# Interface mutations in a minibinder against an Immunity protein 35 domain

A site built largely from loops poses a mixed chemical problem: exposed backbone, hydroxyl groups and acidic side chains need polar partners, while the hydrophobic side chains beside them need cover from water. A 76-residue helical minibinder was modelled against such a site on an Immunity protein 35 domain-containing protein from Burkholderiaceae. All structures and binding effects described here were computed, not measured.

Target sequence: MVYSQDRQIGGSMDITRDQALQLVREYLDQMDSTESTGGYAVVEGKTIEKQYGWVFVFNSKKYLETGNIIFSLGGNGPIIVERENGRLHQLGSALSLQDSVRQFEEANGFDCQ

Starting binder sequence: SKKEIALERLEKLKEEFKKKDPEMAKVVEEVIEAMKKDPLEAFFAITELQKKHPELSQKDFEKVTEVVRKLILSQQ

Here is the predicted structure of the unmutated complex.
């Protein structure tokens, strides 16, 4: 798909959710993975939409396919994609999902109450 | 045994980490001790250690996890 500023009528060139998801999938495909996990995939039912973009959750493909905890990732923080520019941020896993996202938003000025 | 092979792999990783990331080498030492008791205990111990050490590389933790994971899978 091609974005074009020629179609813009007084607005911005925000990316769509599907475009953001594709960016995350390409990022995950490039991540080093171990032999047993089969790579990484987005857990599509857990995506959170924000005014500035989306929060994606991922895990190993093998875990998502089998439900077997032995394939689960232990340190896979969420991935945020900004809608305005497509910039991708992988967060750490030390905090809960909610706290990690809040910390990111505060650090980057995305407090959109 | 498969358990002894996995322990040798962990010892090798520990030695590789000693020079470049001594804290990660200490993590591997804890995993080795847990592995001697129960491979499944070792698997979950890695997750807890990762939470306690957010400064350490996710890639390095996954290398250690893969050794334990392969042992557990081989016993099924």
């Amino acid at each position: 798909m091609v974005y074009s500023q020629d179609r813009q009528i007084g607005g911005s060139m925000d990316i769509t959710r599907d475009q953001a998801l594709q960016l995350v999938r390409e990022y995950l495909d490039q991540m080093d993975s171990t032999e047993s996990t089969g790579g990484y995939a987005v857990v599509e039912g857990k995506t959170i939409e924000k005014q500035y973009g989306w929060v994606f959750v991922f895990n190993s493909k093998k875990y998502l396919e089998t439900g077997n905890i032995i394939f689960s990732l232990g340190g896979n923080g969420p991935i945020i994609v900004e809608r305005e520019n497509g910039r991708l941020h992988q967060l750490g896993s030390a905090l809960s999902l909610q706290d990690s996202v809040r910390q990111f938003e505060e650090a980057n000025g995305f407090d959109c109450q | 045994s498969k358990k002894e092979i996995a322990l040798e792999r962990l010892e090798k990783l520990k030695e590789e980490f000693k020079k470049k990331d001594p804290e990660m080498a200490k993590v591997v030492e804890e995993v080795i001790e847990a592995m001697k008791k129960d491979p499944l205990e070792a698997f979950f111990a890695i997750t807890e250690l990762q939470k306690k050490h957010p400064e350490l590389s996710q890639k390095d933790f996954e290398k250690v996890t893969e050794v334990v994971r392969k042992l557990i899978l081989s016993q099924q």

Each mutant was made from the current lead, initially the starting binder, and compared with it. Residues belong to the binder unless marked as the target's.

## The hydrophobic patch at target I70 and its rim

The first mutant combined F43V and R69E. F43 had rested on target I70, while R69 had lain against target S36, I70 and F71, hydrogen bonding to target T34 and the I70 backbone. The predicted effect was strongly negative, and the binder could not be placed reliably. Valine offers less hydrophobic surface, and glutamate cannot donate arginine's hydrogen bonds, so either mutation could have contributed.

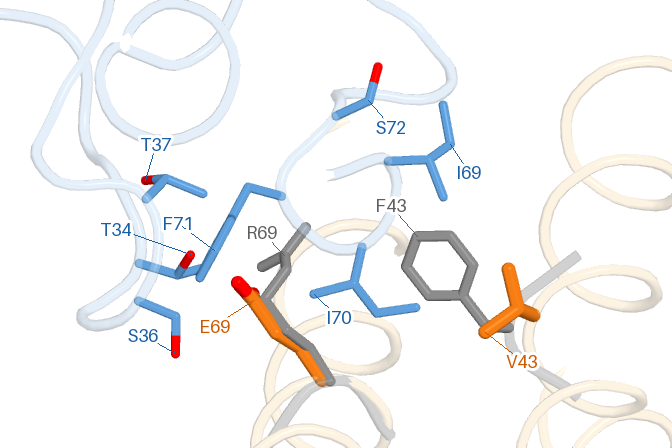
R69E and F43V are laid onto the earlier pose near target T34, I70 and F71, with old side chains gray, new ones orange and target residues blue. Dashes in these pictures mark polar contacts in a single prediction; only those that persist from model to model count as bonds in the text.

F43V was next paired with K70L, which replaced a lysine salt-bridged to target E35. By the model, this mutant was far less likely to bind. No dependable complex emerged, plausibly because a charge pair and some cover for target I70 were removed together.

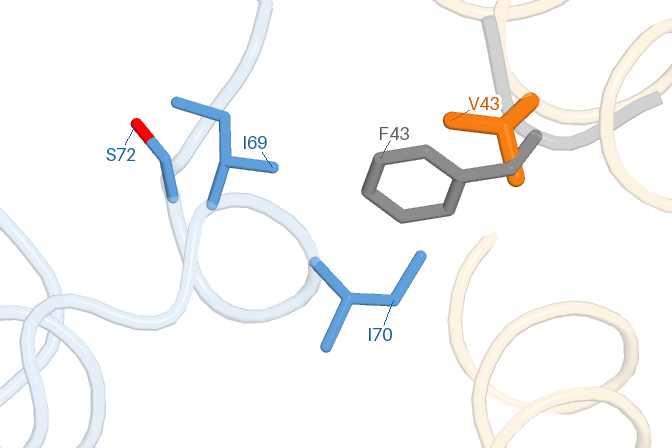
F43V is shown with target I69, I70 and S72.

T65R changed a helix 4 threonine that had no steady contact with the target. Its predicted effect was negative, and the binding geometry became uncertain. With no contact to lose, the cause was unclear, although arginine may have fitted poorly among the neighbouring side chains of this design.

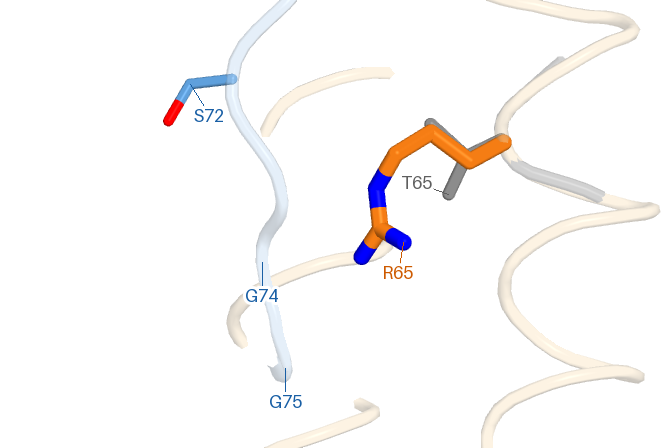
T65R is overlaid on the earlier pose beside target S72, G74 and G75.

F43W enlarged the aromatic ring that touched target I70. The model judged binding less likely and did not settle on an arrangement. The bulkier indole may have matched this patch less well than phenylalanine.

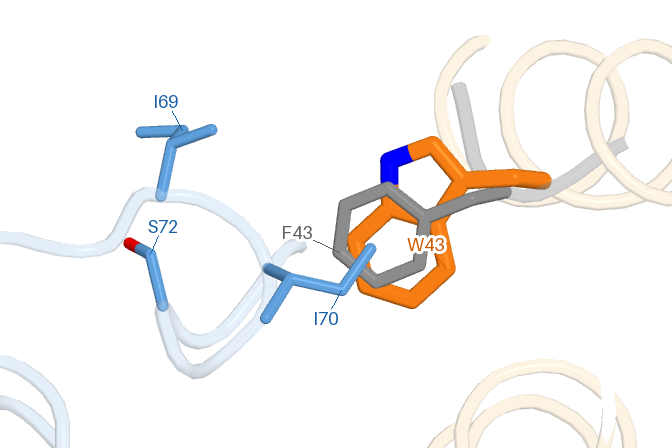
F43W appears alongside target I69, I70 and S72.

I72K and L73K replaced aliphatic residues that both met target I70, with L73 also reaching target F71. A large negative effect was predicted, with no trustworthy placement of the binder. Burying charged lysines against this nonpolar patch would probably be costly. The starting binder remained the current lead.

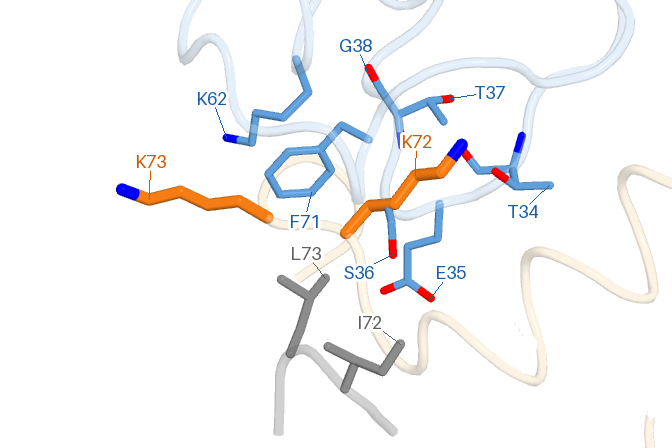
I72K and L73K are superimposed on the earlier pose near target E35, S36 and F71.

## The loop around target G75

Q58L was combined with T65R. Q58 had touched target G75 and hydrogen bonded to its backbone, whereas T65 had lacked a steady partner. The predicted effect was strongly positive, and this mutant became the current lead.

L58 nestled against target M31, G75 and N76, R65 only grazed target S72 and G74, and E62 lost its hydrogen bond to target T34. Since T65R alone had been unfavorable, Q58L made the difference in this background. Burying leucine beside the methionine probably outweighed the loss of glutamine's hydrogen bond.

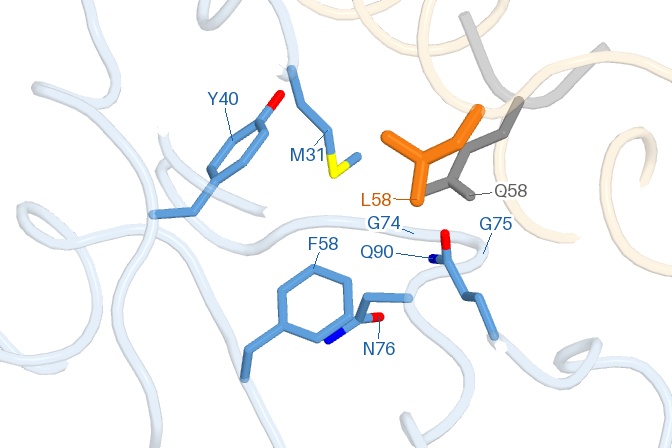
Q58L is shown among target M31, F58, G75 and N76.

## The scaffold behind the interface

A34V enlarged a helix 2 residue that made no lasting contact with the target. This mutant was less likely to bind, by the model, and was set aside. V34 also stayed clear of the target, so contacts did not explain the result.

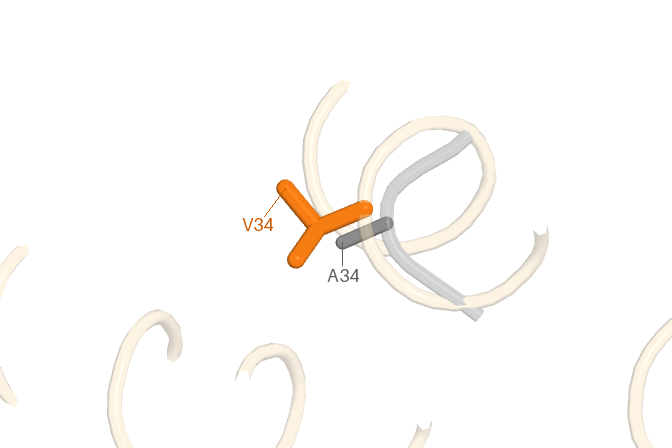
A34V is shown with no target residue close enough to draw.

A34V was then joined by D21S, at a loop position that likewise lacked a target partner. The predicted effect was positive, and both mutations entered the current lead. Neither new residue engaged the target, but F43 gained contact with target I69, T47 with target G74, and L58 with target F58. Comparison with A34V alone pointed to D21S, which may have acted indirectly by changing how the helices sat.

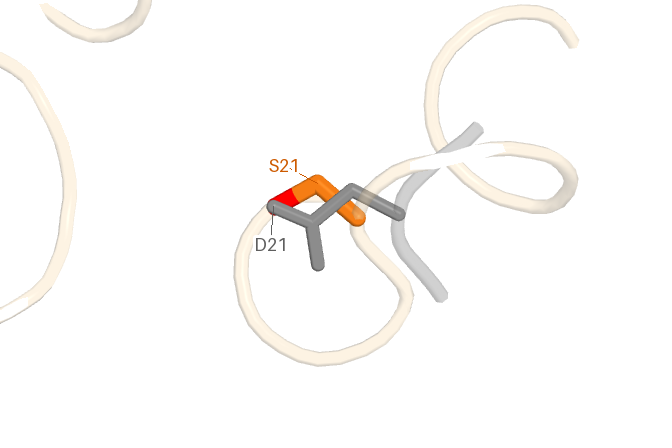
D21S is shown with no target residue within drawing range.

## The flanks of the glycine loop and their supporting helices

Q50T and K59R altered a glutamine hydrogen bonded to the target G75 backbone and a lysine salt-bridged to target D32. Binding became less likely in the model. R59 kept the salt bridge, while T50 still touched target G75 but no longer bonded to it, perhaps because threonine was too short. Other contacts shifted too: F43 left target I69, and E62 traded a hydrogen bond to target T34, which the lead had regained, for one to the target G74 backbone. Neither mutation could be singled out.

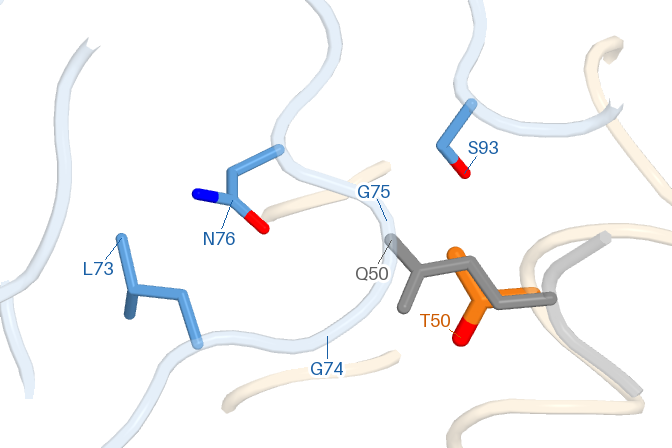
Q50T is shown beside target G74, G75, N76 and S93.

L58Q and K59E replaced the leucine that now lay against target F58, L73 and N76 and the lysine paired with target D32. The predicted effect was strongly negative, and no reliable complex formed. A polar amide in a largely nonpolar recess and a carboxylate facing aspartate were both plausible causes.

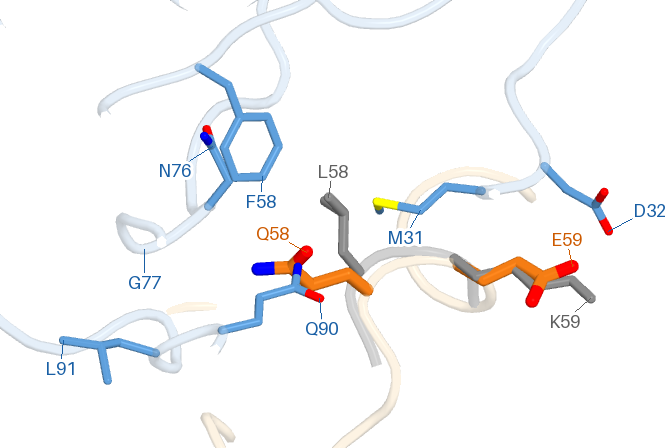
L58Q and K59E are laid onto the earlier pose near target M31, D32, F58 and N76.

V67E placed a charge at a helix 4 position with no steady target contact. The model rated this mutant far less likely to bind. E67 found no target partner either, and although R65 gained contact with target G74, the contacts of F43 with target I69, T47 with target G74 and L58 with target F58 disappeared. Glutamate may have disturbed the binder's own helix packing.

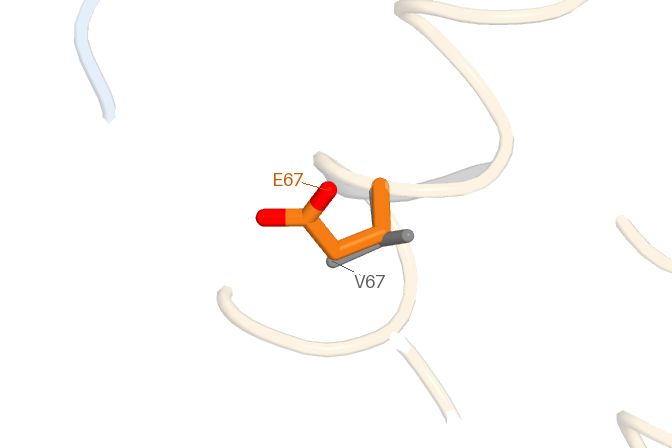
V67E is shown without target residues, none being near enough to draw.

I46V and R65T shortened an isoleucine with no lasting target contact and an arginine that by now hydrogen bonded to the target L73 backbone. Together they had a large negative predicted effect. Neither new residue engaged the target, and F44 lost contact with target I69, L58 with target N76, and E62 its packing against target T34. Arginine may have become useful alongside L58, but altered internal packing at position 46 could also have been responsible.

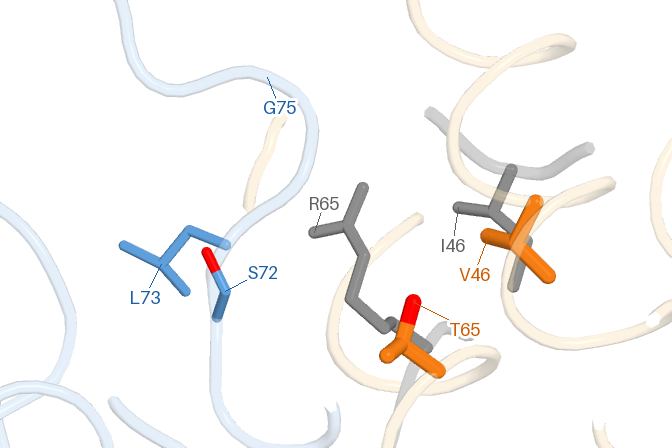
R65T and I46V are shown with target S72, L73 and G75.

Q50E was tested with R69Y. Q50 had bonded to the target G75 backbone, and R69 to target T34 and the backbone of target I70 and S72. Binding was far less likely, by the model. The binder adopted a different pose, with Y69 against target L23, E26, Y27 and Q30 and E50 lacking a steady partner. The loss of hydrogen bond donors suited to the original site probably contributed to the move.

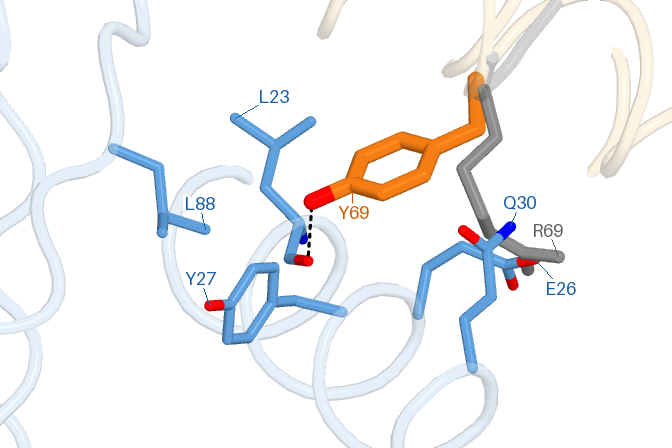
R69Y is shown near target L23, E26, Y27 and Q30, with the old binder laid onto the new pose.

## The edge at target A94

K51W replaced a helix 3 lysine that only brushed target S93. A positive effect was predicted, and the mutation was carried into the current lead. W51 lay against target A94 and L95, where its broad ring probably buried nonpolar surface that lysine had left exposed.

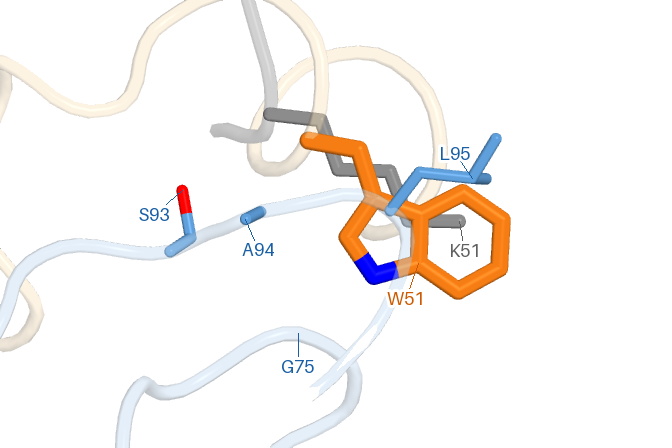
K51W is shown with target S93, A94 and L95.

## The polar loop around target T34

E62F and L73V changed a glutamate that hydrogen bonded to target T34 and a leucine that covered target I70 and F71. The predicted effect was strongly negative. F62 reached target M31, Y40 and L73, but both position 62 and R69 lost their hydrogen bonds to target T34, and V73 retained only target F71. The new aromatic contacts apparently did not make up for the lost polar bonds, the reduced cover of target I70, or both.

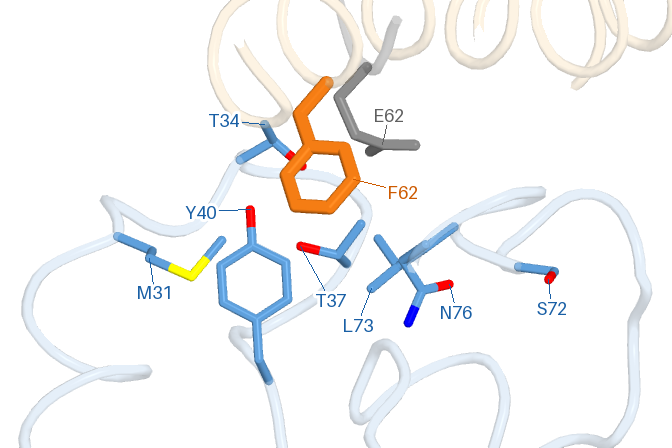
E62F is shown among target M31, T34, Y40 and L73.

L58Q was paired with E66K. L58 had contacted target F58, L73 and N76, while E66 had hydrogen bonded to target T34 and S36, close to the like charge of target E35. The model found this mutant much less likely to bind and gave it no dependable placement. Any attraction between lysine and target E35 seemingly failed to offset the removal of a hydrogen bond acceptor, the leucine's packing, or both.

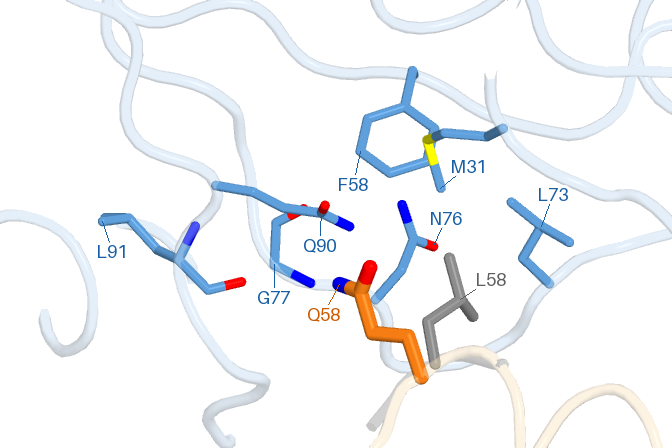
L58Q is overlaid on the earlier pose beside target M31, F58, L73 and N76.

## The whole interface

The best design was the lead obtained with K51W, carrying D21S, A34V, K51W, Q58L and T65R. By the model, it was far more likely to bind than the starting binder, and its interface was predicted with confidence.

Final binder sequence: SKKEIALERLEKLKEEFKKKSPEMAKVVEEVIEVMKKDPLEAFFAITELQWKHPELSLKDFEKVREVVRKLILSQQ

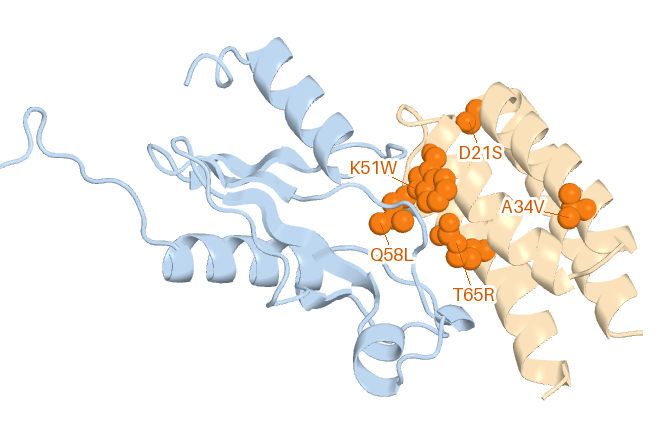
The final complex is shown with the target pale blue, the binder pale orange and the side chains that differ from the start as orange spheres.

The predictions favored hydrophobic side chains on helices 3 and 4 wherever the target exposed nonpolar surface: F43, F44, I72 and L73 over target I69 to F71, leucine at 58 against target F58 and L73, and tryptophan at 51 over target A94 and L95. Elsewhere they favored polar partners for the loops: Q50, R65 and R69 for the target backbone, E62 and E66 for the region of target T34 and S36, and K59 and K70 opposite target D32 and E35. Many of these preferences rested on paired mutations, and R65 was favored only in designs that also had L58.

The predictions argued against placing charges on the hydrophobic patch, resizing F43, reversing the charges at 59, 66 or 69, and exchanging the polar residues at 62 or 69 for aromatic rings. Behind the interface, they favored serine at 21 when V34 was present, and valine rather than a charged glutamate at 67.